Fitting an antibody to a glycine-rich loop and its acidic neighbours

A loop rich in glycine and cysteine gives a binder plenty of backbone but few side chains to grip. On our target, a 2Fe-2S iron-sulfur cluster binding domain-containing protein from Pseudomonadota, such a loop shares the site with helices that mix acidic and greasy residues.

The target sequence: MPTLTFMLADGRRYQVTERVGRSVMDAALDHGVPGILGQCGGGCTCCTCHCYVDKRWADSFGQPHPDETEMLEYAFEPRTGSRLACQLRLTAVHEGLVIEVPARQA

The starting antibody Fv: VH: QVQLQQSGAELVRAGSSVKMSCKASGYSLPPVIYNWVKQRPGQGLEWIGYIRLKSGRASYNEKFKGKTTLTVDRSSSTAYMQLRSLTSEDAAVYFCARNLFGLLPSGNYRSISWGQGTTLTVSS VL: DIQMTQTTSSLSASLGDRVTISCRASQDISYGLNWYQQKPDGTVKLLIYYTSKLHSGVPSRFSGSGSGTDYSLTISNLEHEDIATYFCQQTYEPPWTFGGGTKLEIK

This is the structural model for those sequences.
Amino acid sequence: MPTLTFMLADGRRYQVTERVGRSVMDAALDHGVPGILGQCGGGCTCCTCHCYVDKRWADSFGQPHPDETEMLEYAFEPRTGSRLACQLRLTAVHEGLVIEVPARQA
Amino acid sequence: QVQLQQSGAELVRAGSSVKMSCKASGYSLPPVIYNWVKQRPGQGLEWIGYIRLKSGRASYNEKFKGKTTLTVDRSSSTAYMQLRSLTSEDAAVYFCARNLFGLLPSGNYRSISWGQGTTLTVSS
Amino acid sequence: DIQMTQTTSSLSASLGDRVTISCRASQDISYGLNWYQQKPDGTVKLLIYYTSKLHSGVPSRFSGSGSGTDYSLTISNLEHEDIATYFCQQTYEPPWTFGGGTKLEIK
Repeated sequence: MPTLTFMLADGRRYQVTERVGRSVMDAALDHGVPGILGQCGGGCTCCTCHCYVDKRWADSFGQPHPDETEMLEYAFEPRTGSRLACQLRLTAVHEGLVIEVPARQA
Repeated sequence: QVQLQQSGAELVRAGSSVKMSCKASGYSLPPVIYNWVKQRPGQGLEWIGYIRLKSGRASYNEKFKGKTTLTVDRSSSTAYMQLRSLTSEDAAVYFCARNLFGLLPSGNYRSISWGQGTTLTVSS
Repeated sequence: DIQMTQTTSSLSASLGDRVTISCRASQDISYGLNWYQQKPDGTVKLLIYYTSKLHSGVPSRFSGSGSGTDYSLTISNLEHEDIATYFCQQTYEPPWTFGGGTKLEIK
């Protein structure tokens, strides 16, 4: 089970362990990581699970679907590495994954 | 505040088609996603699909792919649903529901809002 | 498709009661569950999203809980305005399926 680190904008860090096949959003919500909301439940019809993926793992999640890319246009402070956490499925290669949580969600 | 205004009740003959609308007003930002939901008496609610206003790309529940076509008019923030080859199974109330994204002036998150529904009656 | 089951189709309770409405998913939905209220006039409102998060303007006497496949909505201190049908909906993966609804009546 990979261990992830969520880095919040205020300096707090949350280290969580989550099963392969679960999403980064699931890991955040199940473990009480603040700043990931997921109002649509992961349906890629909202942008409230926005996060920044560390460049080391950027290619490990594949290319975002055009629907995710469209939703990210509405995210708070989108930048290189922006993804929707609900679209990021965990695999064994994600041990040590670092996720930066935006200061707020749209 | 956003309101979703759906078109009026329809009485349509079996075998023909109908097109109903869902228009958003009240916000400076356009809607992003319009969902459509069917409610028949005794069968609860069924998700039909959604359409993205900006791209016009739709995603459908497989059950409805041959039955429905979703379209949008970006300039008027209006979503449309066409039902074709109508049968008695299509008689229902149809809701649109939408998400808006971005902060409101109050700093609160936007939410799903539902239209009032359009009643479709199918005659033989 | 993920099947959502509300085994109780109707429920009768007294003013001031606490009621719990159950919803079961055919597979793990990872808290991806919303609750909706449909009033007798047909209007639909979101009550709870992501299992337990109250939507803006919803009274705190509504609460949601659950995990995995088993979820519930609890309404404390029932009021007349709570006469409605309550639907769960999974939001984990498309198609976004609904439960069959639980009609709440005040006796």

Every structure and binding effect here is computed, and none is measured. HC and LC mark the antibody's heavy and light chains, numbered sequentially along each. Every variant is built on, and compared with, the current lead.

Is complex formation favoured or disfavoured by HC Y50N with LC N34L? The tyrosine rests on target T45, while LC N34 has no stable contact. Neither: the prediction is about the same, so the starting design stays. HC N50 only grazes T45, and HC P31 replaces HC V32 against target M71 and Y74, so the contacts may simply be redistributed.

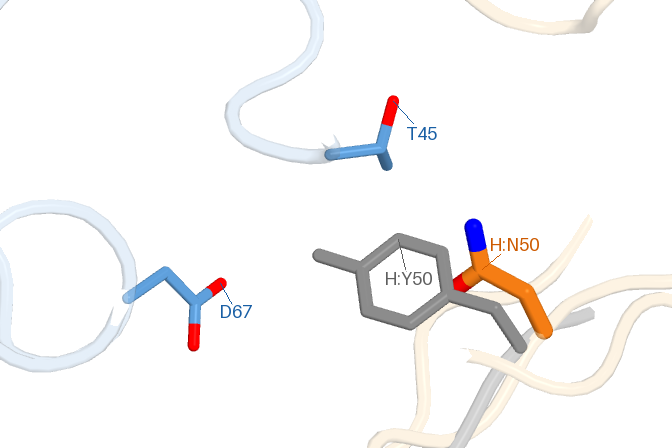
HC Y50N beside target T45 and D67, with the old side chain gray, the new one orange and target residues blue. Only one of the repeated predictions is pictured each time, with dashes for its possible hydrogen bonds; the text counts only contacts that most of the models share.

Is the target predicted to be bound less tightly after HC R52N and R57I? Both arginines form salt bridges with target D67; HC R57 also pairs with E70, and HC R52 hydrogen-bonds to the C44 backbone. Yes, less tightly, by prediction. No reliable pose emerges, though removing both long, positive side chains from an acidic patch is a plausible cause.

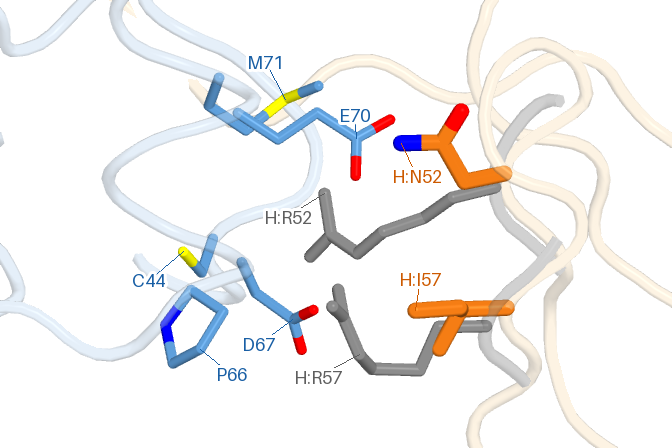
HC R52N and R57I, laid onto the earlier pose, near target C44, D67 and E70.

How does binding shift, if at all, with LC Y50T and Y92D? LC Y50 leans on target L29, and LC Y92 brushes D26, G41 and G42. Predicted binding shifts downward. The variant cannot be placed with confidence, so lost ring packing and repulsion from target D26 are only guesses.

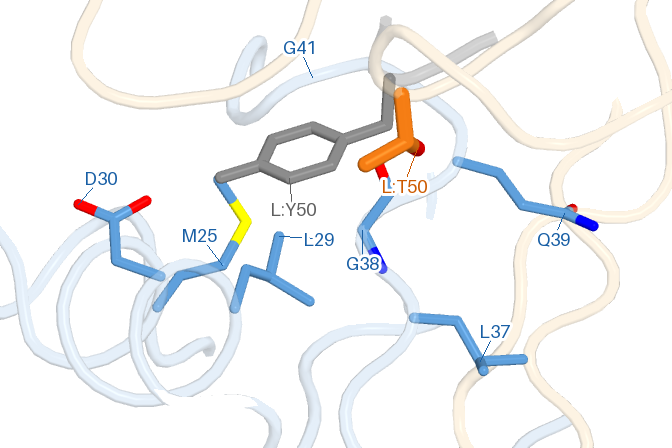
LC Y50T, laid onto the earlier pose, near target M25, L29 and D30.

Do HC R52D, HC L103Y and LC K53G favour or disfavour the complex? HC R52 engages target C44, D67 and E70, the leucine has no lasting partner, and the lysine skims L37. The complex is predicted to be disfavoured. Its pose is uncertain, but an aspartate facing target acids could well be repelled.

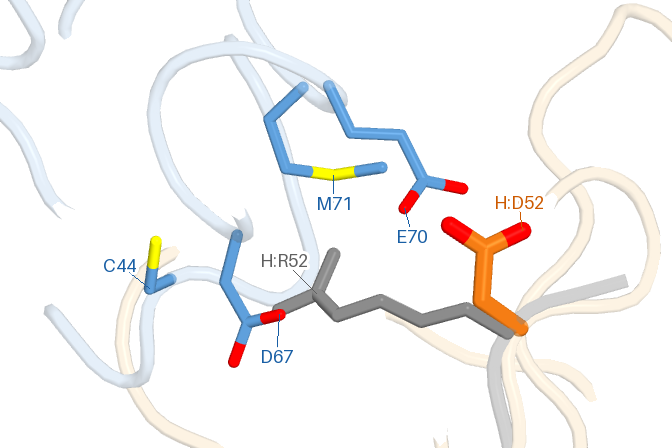
HC R52D, laid onto the earlier pose, near target C44, D67 and E70.

Is the target expected to be held less tightly after HC R52F and S106T? The arginine has its C44 hydrogen bond and D67 salt bridge to the target, while the serine has no regular contact. No, it is predicted to be held far more tightly, and this becomes the current lead. HC F52 lies against target D67, E70 and M71, and HC Y50 now meets D67. Since HC T106 still has no partner, the likelier explanation is that a ring suits the methionine and the acids' carbon stems.

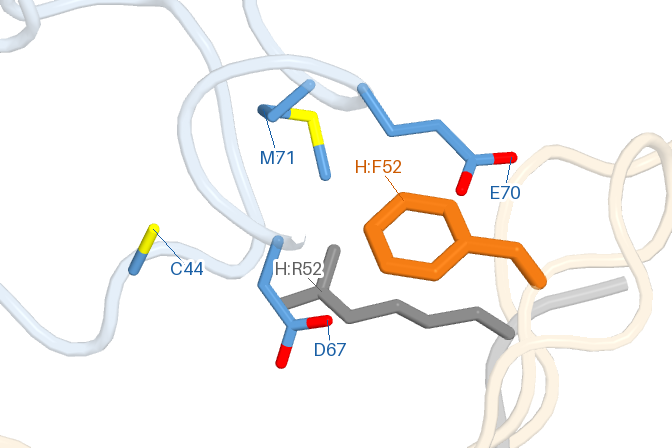
HC R52F with target C44, D67, E70 and M71.

Which way, if any, does binding move with HC R57M and LC W96H? The arginine touches target P66 and pairs with E70, and the tryptophan covers G43. Computed binding falls sharply. Methionine reaches P66 and D67 but cannot form a salt bridge, and histidine scarcely meets G43 and T45. Either loss could be responsible.

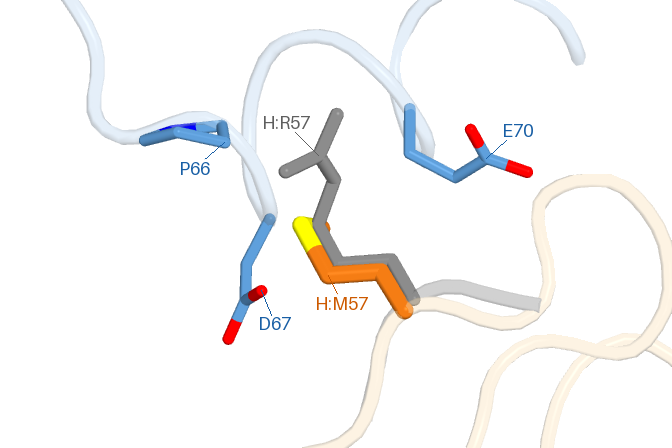
HC R57M with target P66, D67 and E70.

Is the complex helped or hindered by HC K54R with LC S30Y? The lysine pairs with target E73, and the serine lightly touches R22 and D26. It is hindered in the prediction. HC R54 keeps the salt bridge and adds a hydrogen bond to target Y74, while LC Y30 rests on R22. These apparent gains do not explain the decline.

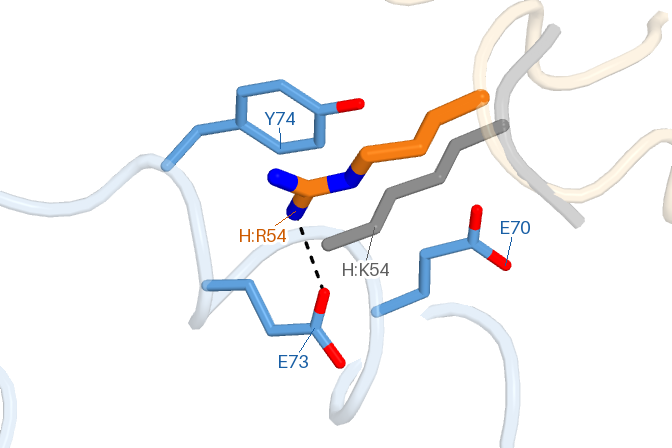
HC K54R with target E70, E73 and Y74.

Will LC Y31Q and T91S loosen the predicted hold on the target? The tyrosine now only grazes target D30, and the threonine hydrogen-bonds to the backbone at C40 and G43. No, the modelled hold tightens, and both mutations join the current lead. LC Q31 makes little contact, but LC S91 nestles against target G41 and bonds to its backbone, while LC N34 picks up C40. A smaller residue at LC 91 may let the loop settle better.

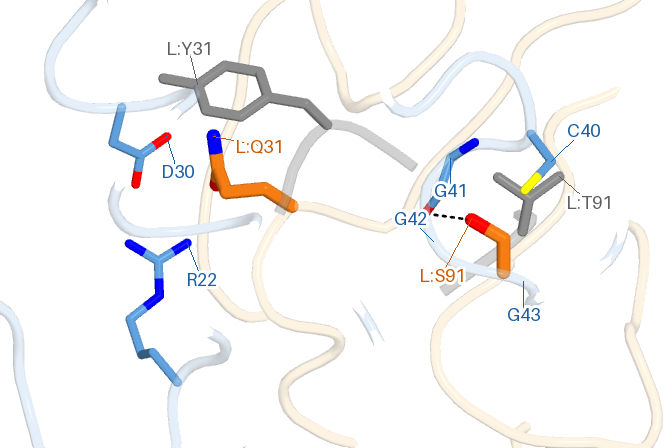
LC T91S and Y31Q with target R22, D30, C40 and G41.

What happens to binding with HC Y50M and F52R? The tyrosine touches target T45 and hydrogen-bonds to D67, and the phenylalanine covers D67, E70 and M71. Predicted binding drops steeply. The pose shifts: HC R52 recovers its old bonds, but HC M50 keeps only T45, HC S59 loses D67 and HC I33 loses M71. Restored charge apparently cannot replace the two rings.

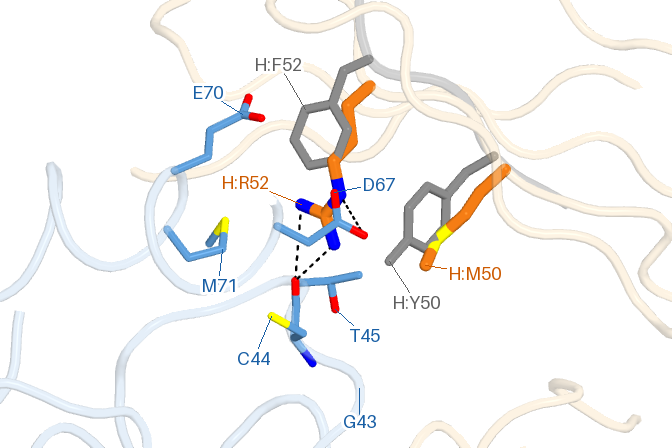
HC F52R and Y50M near target T45, D67 and M71, with the old binder laid onto the new pose.

Do HC G102I and LC S30R work for or against the complex? The glycine shares a backbone hydrogen bond with target A106, and the serine now bonds to R22 and D26. Against it, the prediction says. Those bonds disappear, and although LC R30 reaches the target's G21 backbone, it sits close to positive R89. Lost bonds and repulsion may both contribute.

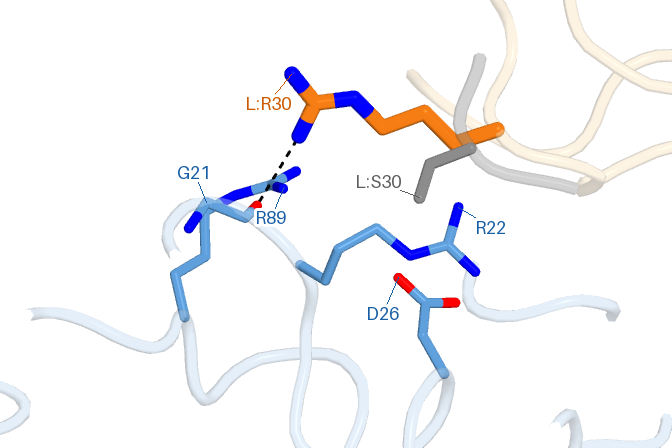
LC S30R with target G21, R22, D26 and R89.

Does the computed grip weaken with HC L100P, LC G32N and LC Y92R? The leucine has no stable contact, the glycine skims target G41, and the tyrosine rests on and bonds to R89. No, it is expected to strengthen, and all three enter the current lead. HC P100 meets target Q39, and LC N32 brushes D26 and its surroundings. LC R92 bonds to the G21 backbone and pairs with D26. It also lies near target R89, but a new salt bridge from LC E93 to R89 may offset that repulsion.

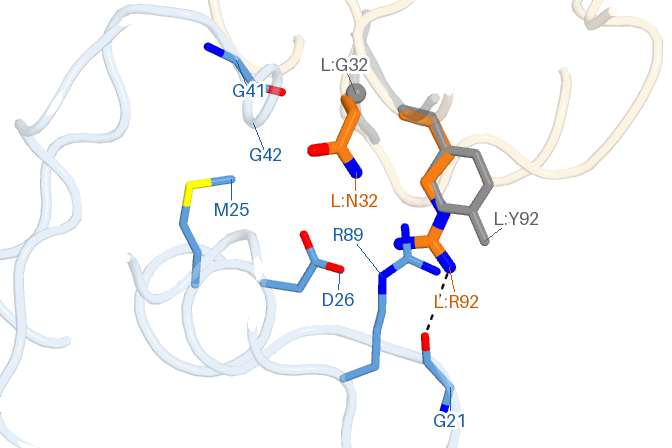
LC Y92R and G32N with target G21, D26, G41 and R89.

How does binding respond to HC V32L and F52N? The valine sits on target M71 and Y74, and the phenylalanine on D67, E70 and M71. Computed binding is far weaker. There is no trustworthy pose to inspect, but losing the ring would fit the earlier results at HC 52, and the larger leucine may add to the cost.

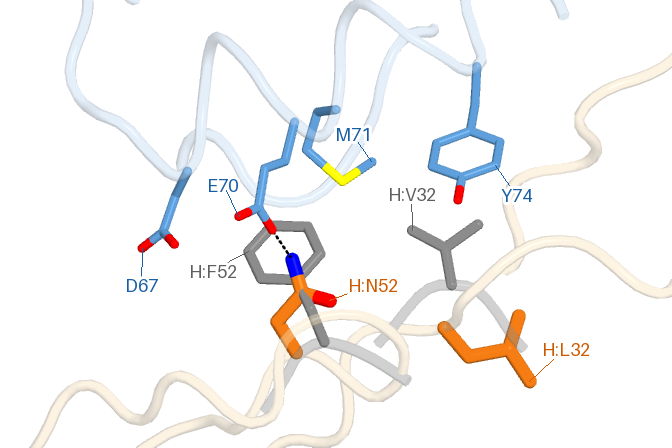
HC F52N and V32L with target D67, E70, M71 and Y74.

Is association favoured or disfavoured by HC Y50R with LC Y50W? HC Y50 contacts target T45 and D67; LC Y50 now bonds to R22, D26 and D30 and lies against M25 and L29. It is favoured in the prediction, and both pass into the current lead. HC R50 keeps T45, forms a salt bridge with D67 and bonds to the G43 and C44 backbone. LC W50 spreads over D26, L29 and D30, still bonding to D26. Arginine's reach to both loop and helix, the broader ring, or both may outweigh the packing that HC F101 loses.

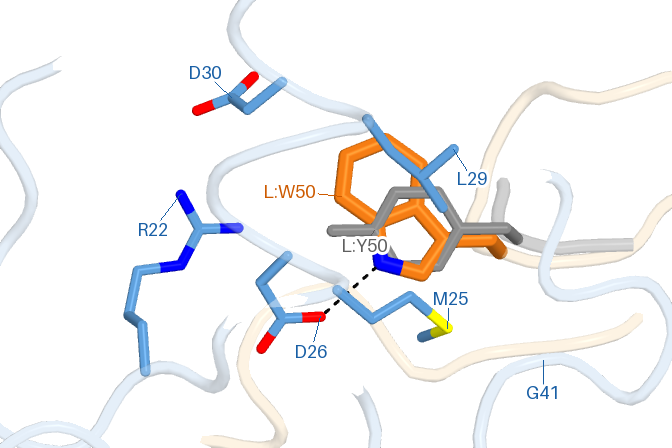
LC Y50W with target R22, D26, L29 and D30.

Is the target predicted to be bound less tightly after HC N35Y, HC R50N and LC N32G? HC N35 grazes target T45, HC R50 links the loop to D67, and LC N32 now bonds to D26. Yes, much less tightly, as modelled. HC Y35 finds no steady partner, HC N50 hardly reaches D67, and glycine gives up the D26 bond. Shortening these polar contacts on both chains probably does the damage.

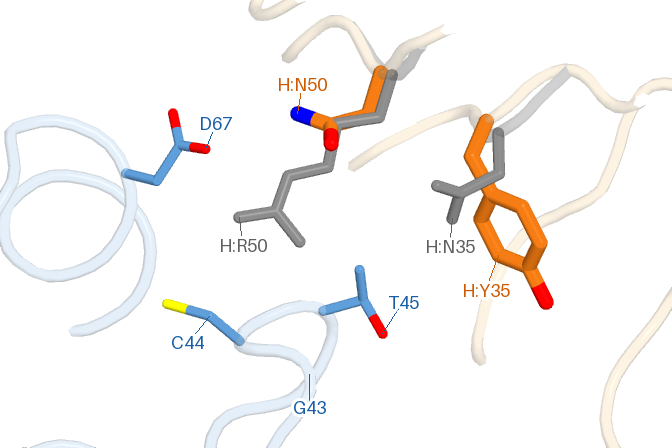
HC R50N and N35Y with target G43, C44, T45 and D67.

Does binding shift with LC W50Y and R92K? The tryptophan covers target D26, L29 and D30, and the arginine contacts G21 and R89. It shifts far downward in the prediction. Tyrosine regains its hydrogen bonds, but lysine loses G21 while staying near positive R89, and LC S30 loses its side-chain bonds to R22 and D26. Keeping an aromatic ring and a positive charge seems insufficient without the right shapes.

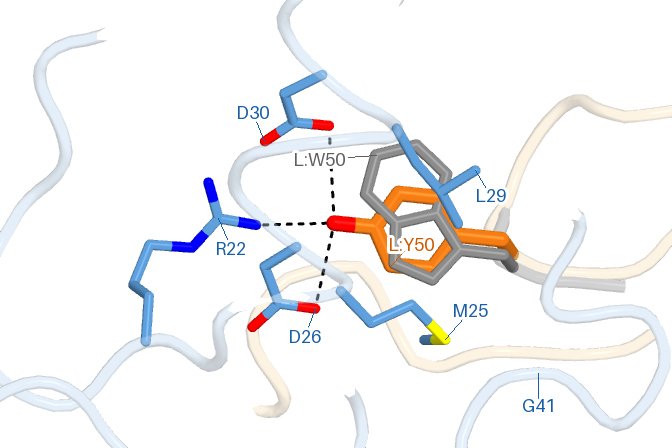
LC W50Y with target R22, D26, L29 and D30.

Do HC V32L, HC I33L and LC Q31Y favour or disfavour the complex? The valine touches target M71 and Y74, the isoleucine touches T45 and M71, and the glutamine now bonds to R22. They are predicted to disfavour it strongly. HC L32 keeps its partners, but HC L33 loses M71, LC Y31 merely rests on R22, and LC N32 lets go of D26. Altered branching and lost hydrogen bonds could each matter.

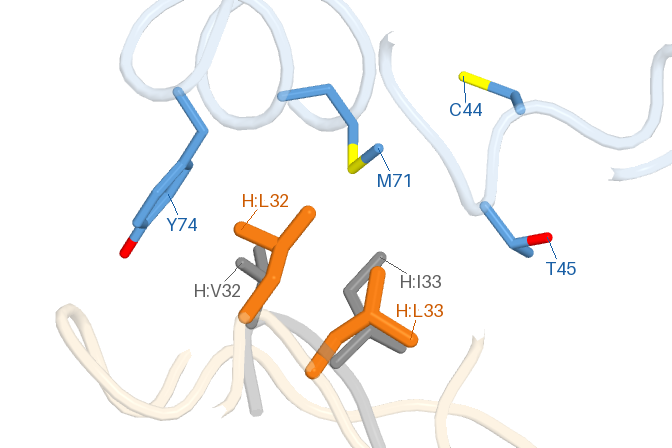
HC V32L and I33L with target T45, M71 and Y74.

The best design overall carries HC Y50R, R52F, L100P and S106T, with LC Y31Q, G32N, Y50W, T91S and Y92R. It is predicted to bind far better than the start, with a confidently modelled interface.

Its sequence: VH: QVQLQQSGAELVRAGSSVKMSCKASGYSLPPVIYNWVKQRPGQGLEWIGRIFLKSGRASYNEKFKGKTTLTVDRSSSTAYMQLRSLTSEDAAVYFCARNPFGLLPTGNYRSISWGQGTTLTVSS VL: DIQMTQTTSSLSASLGDRVTISCRASQDISQNLNWYQQKPDGTVKLLIYWTSKLHSGVPSRFSGSGSGTDYSLTISNLEHEDIATYFCQQSREPPWTFGGGTKLEIK

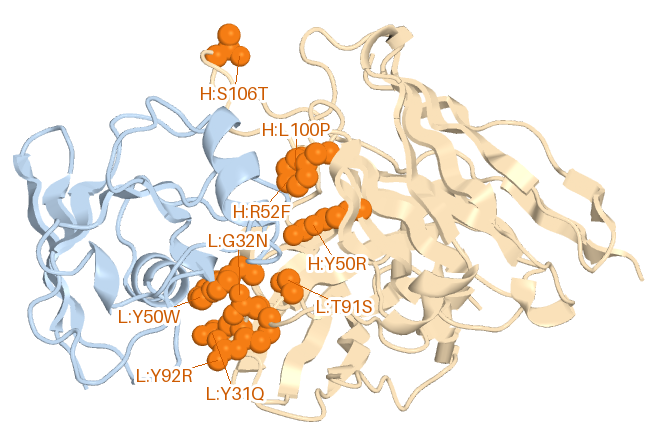
The whole final complex, with the target pale blue, the binder pale orange and the side chains that differ from the start as orange spheres.

So what does this target want? The mutations come in groups, so individual preferences remain inferences. Along the target helix from D67 to Y74, the predictions favour nonpolar packing surrounded by positive charge. HC F52 and the beta-branched HC V32 and I33 cover M71, while HC R50, K54 and R57 pair with the acids.

At the target's loop, they favour hydrogen bonds to the backbone from HC R50, LC N34 and a small LC S91, with LC W96 against G43 and HC P100 against Q39. Around target R22 to D30, they favour the broad LC W50 beside the neutral, polar LC S30, Q31 and N32. Nearby, LC R92 reaches target G21 and LC E93 balances R89.

The predictions argue against variants that put short polar or acidic residues at HC 52, strip the charge from HC R50 or R57, swap HC V32 and I33 for leucine, add bulk at LC 30, shrink the rings at LC 50 or 96, or treat lysine as a stand-in for LC R92.